Side-chain requirements for an antibody Fv directed at a Weissella LysR family regulator

A protein surface that mixes acidic, basic and nonpolar groups poses a difficult chemical problem, because a binder must cover the nonpolar parts while giving neighbouring charges of opposite sign suitable partners. The site considered here is such a surface, largely helical, on a LysR family transcriptional regulator from Weissella, possibly a single domain of the protein. All structures and changes in binding described below are computed, not measured.

The target sequence is: MNLKDLTYFAALAEQKQFTAVSEQFGVTQPTISYALKRLEEEFESALIVRDTTKKSVVLTKTGQLVYELAVKIRREIAFTKEEVALQSIEKLRFGLPPIIGMYYFRDLLKKIGRVRTIALFGDG

The starting antibody Fv is: VH: EVKLVESGGGLVKPGGSLKLSCAASGFNSKHYRMSWVRQTADKRLEWVASIFTPESIEYSGSVKGRFTISRDIARNILYLQMSSLRSEDTAMYYCARQRRGTFALDYWGQGTLVTVSA VL: DVVVTQTPLSLPVSLGDQASISCRSSQSLQLDEDEYILEWYLQKPGQSPKLLIYKASNRASGVPDRFSGSGSGTDFTLKISRVEAEDLGVYYCFQGFHKPKTFGGGTKLEIK

Folding the sequences together gives this model.
């Protein structure tokens, strides 16, 4: 099982059509089917049932649980990416790289006279 | 030791039925996708059917509607129920275990011969 | 349908020779950048097939390192660096990535 497998399965659960998922990710339908087979092996249960009358996908009970897991993981990844981006912005805002920032900060302090030292960081 | 032993082959007339068995030992077949593969007299290999769960079954187009793959988890046995047999179904039938996460068939039985002849 | 075509159909060799067998798929077998869904099997006389290579380049357990698989996309090769008597038999490639799952027609490796 890998992250791509869960990503494809979550999209399949949401769009209910193999073709829509393959178009969304620019991959072949066998790629989506392969991901599903690996997940079925991991959880040792079928995750979907095909509705032949509507040509659509319906989740099994196991499939619903795996979908909830996939959504939670997707959310945690997005949250972590946001936290990492905030760290980069704070470093930029408070004079990174440290060597260059120290030279420019010292020069600025000389121009405005003696001023109390300001801590060079933002809380992350 | 992983071992697969097929049985139930024999001579049968066209239109007849036959049930093949594959006894698995040395592993729990519940955790594996299992397959039937057949080999005709000209040595060509043909995938026939695969099963993981009752909801996860595949058939080749040549046998769909005529053959039924199934298994008995408690006995560790794979089955192939063959119906409406034709002369082109004459082959050596192998049971095989699929390596997890792949399509590779990592263990094969010795085969059971099915002959369909008038 | 996806067709996998093996060449040559017969490959006569002397013991100790290098042997090379080709398998060409009518459609790409690429799963991702580094994964190709193609298998190689050897069937020795009087025996059932045995797995040699899975996912194009991975040797199965117990397979000697004189066997190597390579290739990408649609073109795949099995090489035997020094043929031994125990290597004689019929070699098959297999793809299960596309439906229907298909075997190649076989390549018979035999002594000159």
């Amino acid at each position: 099982m890998n992250l791509k497998d869960l990503t494809y399965f979550a999209a399949l659960a949401e769009q209910k059509q193999f073709t829509a998922v393959s178009e969304q990710f620019g991959v072949t339908q066998p790629t989506i089917s392969y991901a599903l087979k690996r997940l079925e092996e991991e959880f040792e249960s079928a995750l979907i049932v095909r509705d032949t009358t509507k040509k659509s996908v319906v989740l099994t009970k196991t499939g619903q649980l795996v979908y909830e897991l996939a959504v939670k993981i997707r959310r945690e990844i997005a949250f972590t990416k946001e936290e990492v981006a905030l760290q980069s912005i704070e470093k930029l805002r408070f004079g990174l790289p440290p060597i260059i920032g120290m030279y420019y900060f010292r020069d600025l302090l000389k121009k405005i006279g003696r001023v109390r030292t300001i801590a060079l960081f933002g809380d992350g | 030791e992983v071992k697969l032993v097929e049985s139930g082959g024999g001579l049968v007339k066209p239109g007849g039925s036959l049930k093949l068995s594959c006894a698995a030992s040395g592993f729990n077949s519940k955790h594996y996708r299992m397959s039937w593969v057949r080999q005709t007299a000209d040595k060509r290999l043909e995938w026939v059917a695969s099963i993981f769960t009752p909801e996860s079954i595949e058939y080749s187009g040549s046998v769909k509607g005529r053959f039924t793959i199934s298994r008995d988890i408690a006995r560790n046995i794979l089955y192939l129920q063959m119906s409406s047999l034709r002369s082109e179904d004459t082959a050596m039938y192998y049971c095989a275990r699929q390596r997890r996460g792949t399509f590779a068939l990592d263990y094969w039985g010795q085969g059971t011969l099915v002959t369909v002849s008038a | 349908d996806v067709v996998v075509t093996q060449t040559p159909l017969s490959l006569p060799v002397s013991l100790g020779d290098q042997a090379s067998i080709s398998c060409r798929s009518s459609q790409s077998l690429q799963l991702d950048e580094d994964e190709y869904i193609l298998e190689w099997y050897l069937q020795k006389p009087g025996q059932s097939p045995k797995l040699l290579i899975y996912k194009a380049s991975n040797r199965a357990s117990g397979v000697p390192d004189r066997f190597s698989g390579s290739g990408s996309g649609t073109d795949f090769t099995l090489k035997i660096s020094r043929v031994e008597a125990e290597d004689l038999g019929v070699y098959y490639c297999f793809q299960g990535f596309h439906k229907p799952k298909t075997f190649g027609g076989g390549t018979k490796l035999e002594i000159k």

Binder residues carry the prefix H: or L: for the heavy or light chain, target residues carry none, and numbering is sequential along each chain. In the starting model, the heavy chain faces Lys37, the acidic group of Glu40, Glu41 and Glu44, and the loop residues Ser45 and Ala46. The light chain covers Pro30 and Thr31, and both chains meet at Tyr34.

The first design combines H:Arg33Ile in CDR-H1 with H:Phe52Leu in CDR-H2, and its predicted affinity is severely compromised. The arginine lies against Lys37, despite their like charges, and forms a salt bridge with Glu40, while the phenylalanine covers Glu40, Glu41 and Glu44. The variant cannot be placed reliably on the target. Loss of the charge and loss of the broad ring may both contribute.

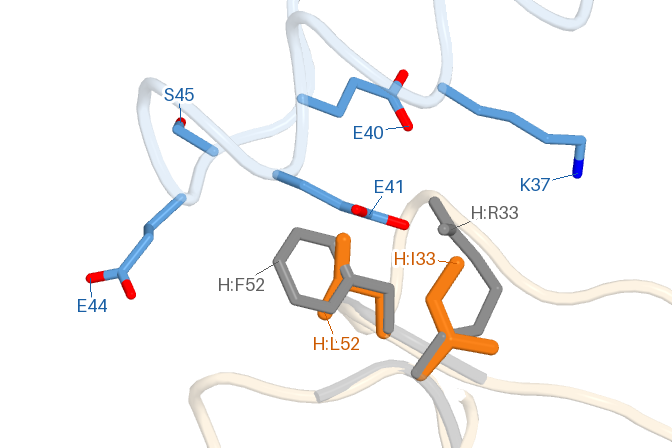
H:Arg33Ile and H:Phe52Leu are overlaid on the earlier pose near Lys37, Glu40, Glu41 and Glu44, with old side chains in gray, new ones in orange and target residues in blue. Only one of the repeated predictions is pictured each time, with dashes for its possible hydrogen bonds; the description keeps to bonds found in a majority of the models.

Given L:Phe97Asn in CDR-L3, the variant is expected to fall far short of the starting design in binding. The phenylalanine rests against Pro30 and Thr31, and no dependable binding mode emerges with asparagine. A small polar amide is probably a poor cover for the nonpolar proline ring and threonine methyl group.

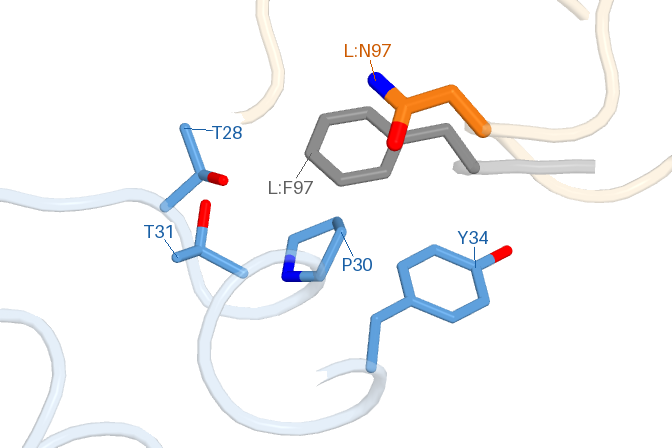
L:Phe97Asn is shown with Thr28, Pro30, Thr31 and Tyr34.

With H:His31Asn applied in CDR-H1, predicted binding is greatly reduced. Histidine both touches Glu44 and hydrogen-bonds to it, whereas the variant's position on the target is uncertain. Asparagine can also donate a hydrogen bond, but may lack the reach or surface to replace the imidazole.

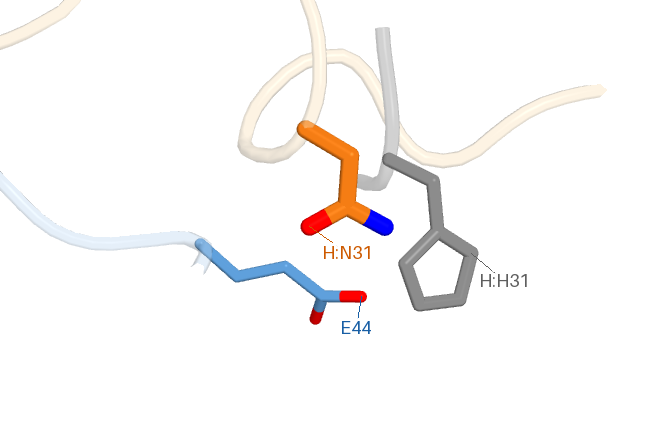
H:His31Asn is shown beside Glu44.

Against the starting design, H:Thr102Met in CDR-H3 likely loses heavily on binding. The threonine only grazes Tyr34, and the methionine variant has no well-defined complex. So marginal a contact does not explain the size of the loss.

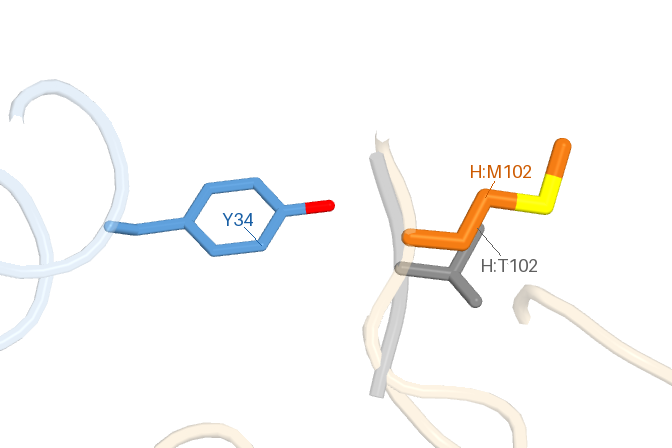
H:Thr102Met is superimposed on the earlier pose next to Tyr34.

For L:Lys101Tyr in CDR-L3, predicted affinity is improved. The original lysine places a positive charge close to Lys37, and tyrosine replaces this with a hydrogen bond to the same residue. The like-charge approach of L:Lys99 to Arg50 also disappears in this model. The gain plausibly comes from exchanging repulsion for a neutral hydroxyl that can accept a hydrogen bond. This becomes the best design so far, and the substitution is carried forward.

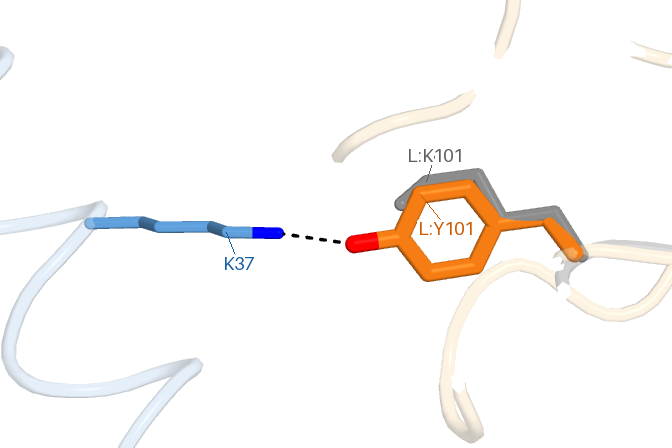
L:Lys101Tyr is shown beside Lys37.

Given H:Arg33Leu, the variant is expected to bind far more weakly than the best design so far. Leucine makes no persistent contact with the target, giving up both the Glu40 salt bridge and the contact with Lys37. This single substitution suggests that the arginine's length and pairing with Glu40 outweigh the cost of lying near a lysine.

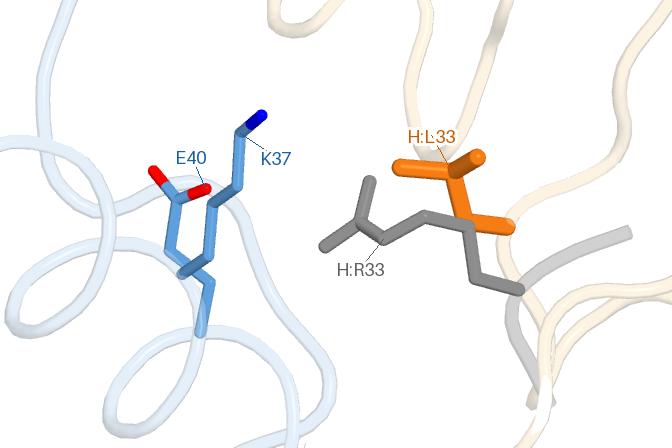
H:Arg33Leu is shown with Lys37 and Glu40.

With H:Phe103Trp in CDR-H3 and L:Phe97Ile applied together, binding is presumably reduced. Tryptophan keeps the contact with Tyr34 but loses Lys37, and isoleucine keeps Pro30 but loses Thr31. Nearby, L:His98 leaves Pro30, while L:Leu31 gains contact with it, and backbone hydrogen bonds appear from L:Leu31 to Thr31 and from L:Gly96 to Tyr34. These gains apparently fail to compensate, although neither substitution can be blamed alone.

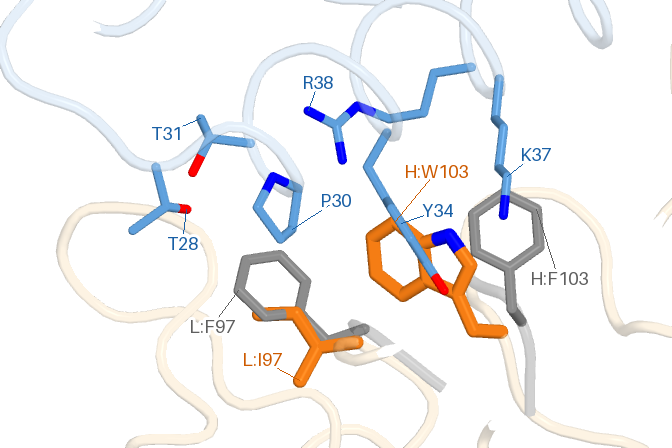
H:Phe103Trp and L:Phe97Ile are shown with Pro30, Thr31, Tyr34 and Lys37.

Against the best design so far, the CDR-L1 pair L:Leu31Tyr and L:Glu33Phe likely loses by a wide margin on binding. The leucine sits against Thr31 and Tyr34, the glutamate has no lasting target contact, and the variant yields no trustworthy arrangement. Two aromatic rings may crowd this loop, but their effects are not separable.

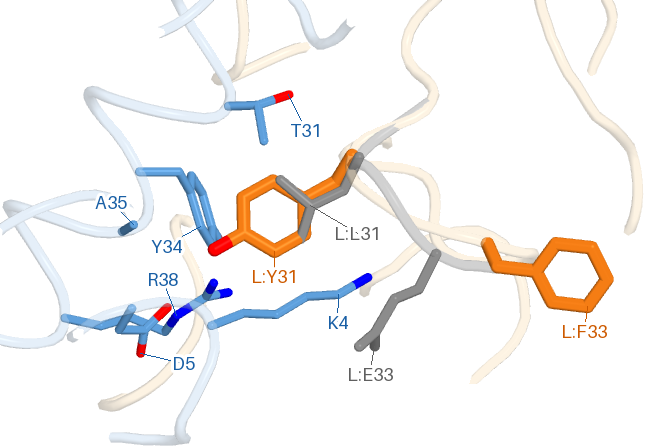
L:Leu31Tyr and L:Glu33Phe are overlaid on the earlier pose near Lys4, Thr31, Tyr34 and Arg38.

For H:Arg33Trp with H:Ser56Ala in CDR-H2, predicted affinity is severely compromised. Tryptophan lies against Lys37 and Glu41 but forms no salt bridge, and alanine merely brushes Glu40 and Ala46 where serine had hydrogen-bonded to Glu40. The carboxylate of Glu40 thus loses its polar partners at both positions, which added aromatic surface seemingly cannot offset.

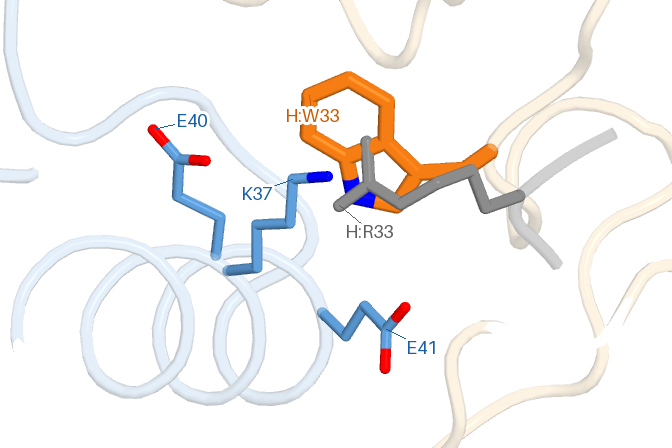
H:Arg33Trp is shown with Lys37, Glu40 and Glu41.

Given L:Asp32Leu in CDR-L1, the variant is expected to fall well below the best design so far in binding. In that design the aspartate forms a salt bridge with Lys4, and with leucine the complex is not reliably defined. A hydrocarbon of similar size offers the lysine no countercharge, which may account for the loss.

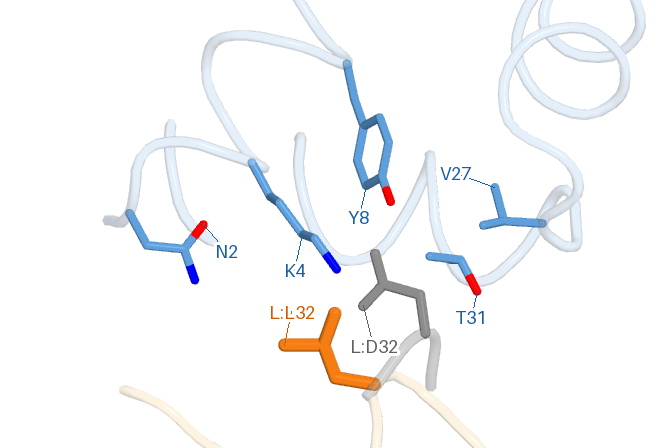
L:Asp32Leu is superimposed on the earlier pose near Lys4, Tyr8, Val27 and Thr31.

With L:Phe97Leu applied, predicted binding is reduced. Leucine, like isoleucine, retains Pro30 but not Thr31. L:Leu31 gains a backbone hydrogen bond to Thr31, but the L:Asp32 salt bridge with Lys4 and the L:His98 contact with Pro30 are lost. Hydrophobicity alone appears insufficient here, and the ring may also help to position neighbouring residues.

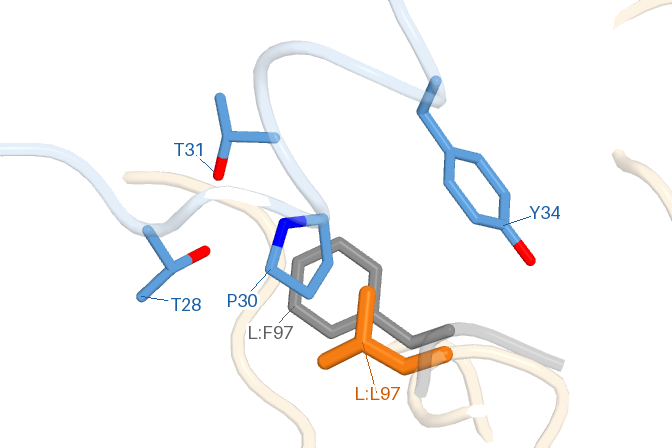
L:Phe97Leu is shown with Thr28, Pro30, Thr31 and Tyr34.

Against the best design so far, H:Glu55Ile in CDR-H2 likely suffers a large loss in binding. The glutamate touches Ala46 without forming a salt bridge, and the isoleucine variant has no convincing placement. Since isoleucine would seem to suit an alanine neighbour, the contacts leave this result unexplained.

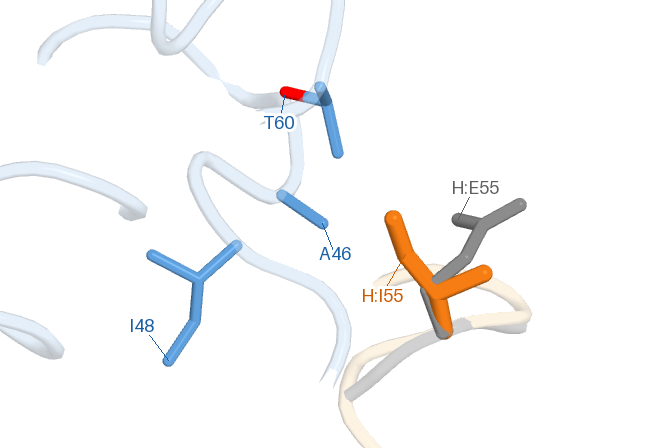
H:Glu55Ile is overlaid on the earlier pose near Ala46, Ile48 and Thr60.

For H:Asn28Pro with H:His31Lys, both in CDR-H1, predicted affinity is improved. H:Asn28 has no stable contact with the target, nor does the proline. Lysine preserves the contact with Glu44 and turns the histidine's hydrogen bond into a salt bridge. A long cationic side chain should suit this carboxylate better than the short, neutral asparagine tried earlier, but proline might also stiffen the loop, so the credit remains shared. Both substitutions are carried forward in the new best design so far.

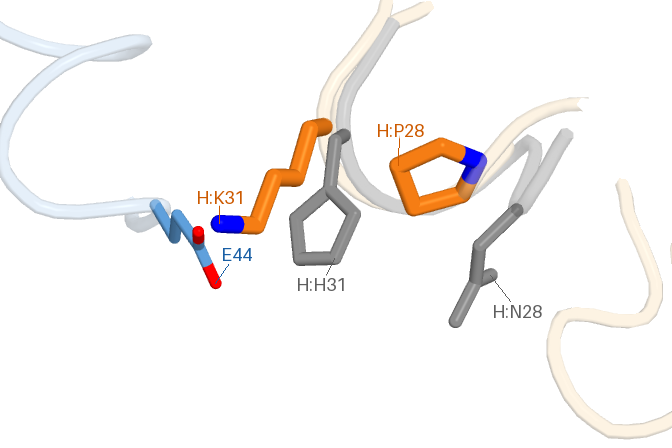
H:Asn28Pro and H:His31Lys are shown with Glu44.

Given L:Phe97Asn with L:His98Lys, the variant is expected to fall short of the best design so far in binding. The phenylalanine now spans Pro30, Thr31 and Tyr34, whereas asparagine reaches only Pro30, and lysine gives up the histidine's contact with that proline. L:Leu31 gains contact with Pro30 and L:Gly96 a backbone hydrogen bond to Tyr34, but H:Thr102 loses its own backbone bond to Tyr34, and H:Phe103 withdraws from Lys37 and Arg38. Removing the ring again seems costly, though the second substitution and the altered background prevent a direct comparison.

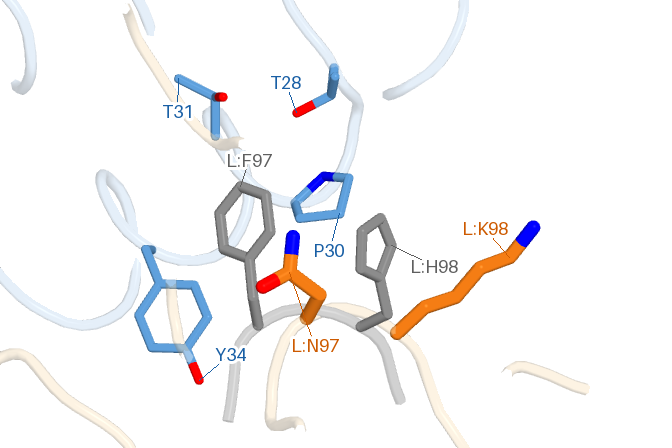
L:Phe97Asn and L:His98Lys are shown with Thr28, Pro30, Thr31 and Tyr34.

With H:Thr53Ser in CDR-H2 and L:Asp32Pro applied, binding is presumably much reduced. The threonine touches Ser45 and the aspartate pairs with Lys4, while the variant cannot be positioned with confidence. Proline removes the charge, as leucine did, and restricts the backbone, but the lost threonine methyl group may also matter.

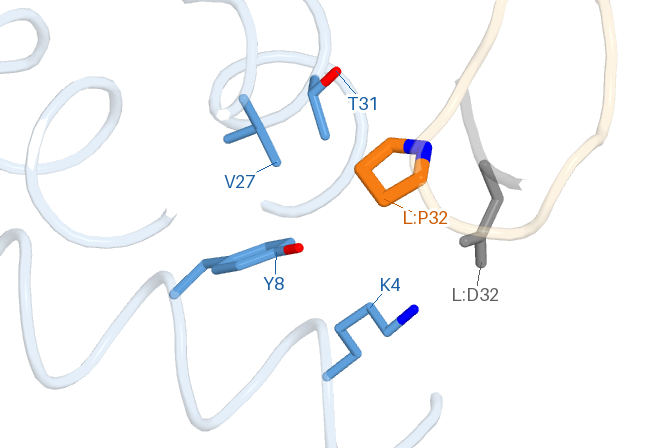
L:Asp32Pro is superimposed on the earlier pose near Lys4, Tyr8, Val27 and Thr31.

Against the best design so far, H:Phe52Asn with H:Thr53Val likely loses badly on binding. The original residues cover Glu40, Glu41, Glu44 and Ser45, and no reliable complex is obtained for the variant. Asparagine offers less surface for the glutamates' methylene groups, and valine lacks threonine's hydroxyl, so either could contribute.

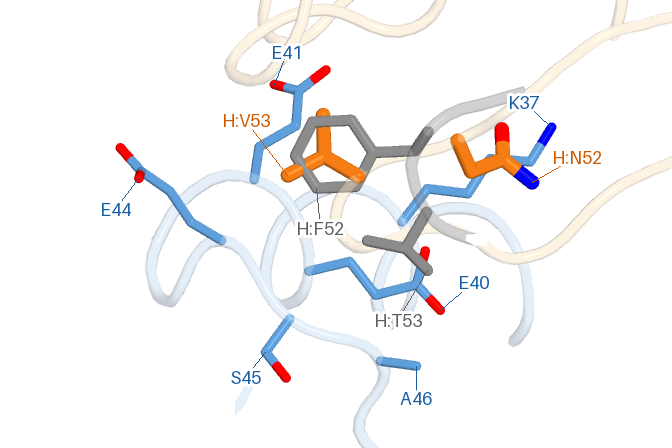
H:Phe52Asn and H:Thr53Val are overlaid on the earlier pose near Glu40, Glu41, Glu44 and Ser45.

The best design overall carries L:Lys101Tyr, H:Asn28Pro and H:His31Lys. It is predicted to bind far better than the starting design, with moderate confidence in the modelled interface.

Its sequence is: VH: EVKLVESGGGLVKPGGSLKLSCAASGFPSKKYRMSWVRQTADKRLEWVASIFTPESIEYSGSVKGRFTISRDIARNILYLQMSSLRSEDTAMYYCARQRRGTFALDYWGQGTLVTVSA VL: DVVVTQTPLSLPVSLGDQASISCRSSQSLQLDEDEYILEWYLQKPGQSPKLLIYKASNRASGVPDRFSGSGSGTDFTLKISRVEAEDLGVYYCFQGFHKPYTFGGGTKLEIK

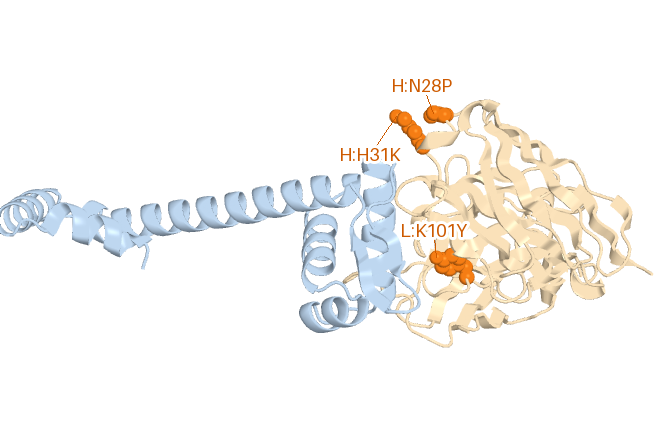
The whole final complex is shown with the target in pale blue, the binder in pale orange and the side chains that differ from the start as orange spheres.

For this target, the predictions favor a matched partner for each charged group in the core of the site. Glu44 is served by H:Lys31, tested only alongside H:Pro28, Glu40 by H:Arg33 and the H:Ser56 hydroxyl, and Lys4 by the acidic L:Asp32. Lys37 pairs with H:Glu58 and prefers tyrosine to lysine at L:101. The like-charge approach of L:Lys99 to Arg50 is present again in the final model, and its cost is untested.

Among the nonpolar contacts, the predictions favor phenylalanine at L:97 over Pro30, Thr31 and Tyr34. They also support retaining H:Phe52 across the glutamates, H:Phe103 and L:Leu31 against Tyr34, and H:Thr53 beside Ser45, although these were changed only in combinations. The changes to avoid are nonpolar replacements of salt-bridging residues, smaller side chains in place of the interface phenylalanines, and a lysine beside Lys37. H:Glu55 and H:Thr102 are also best retained, since their hydrophobic replacements are predicted to weaken binding far more than their modest contacts would suggest.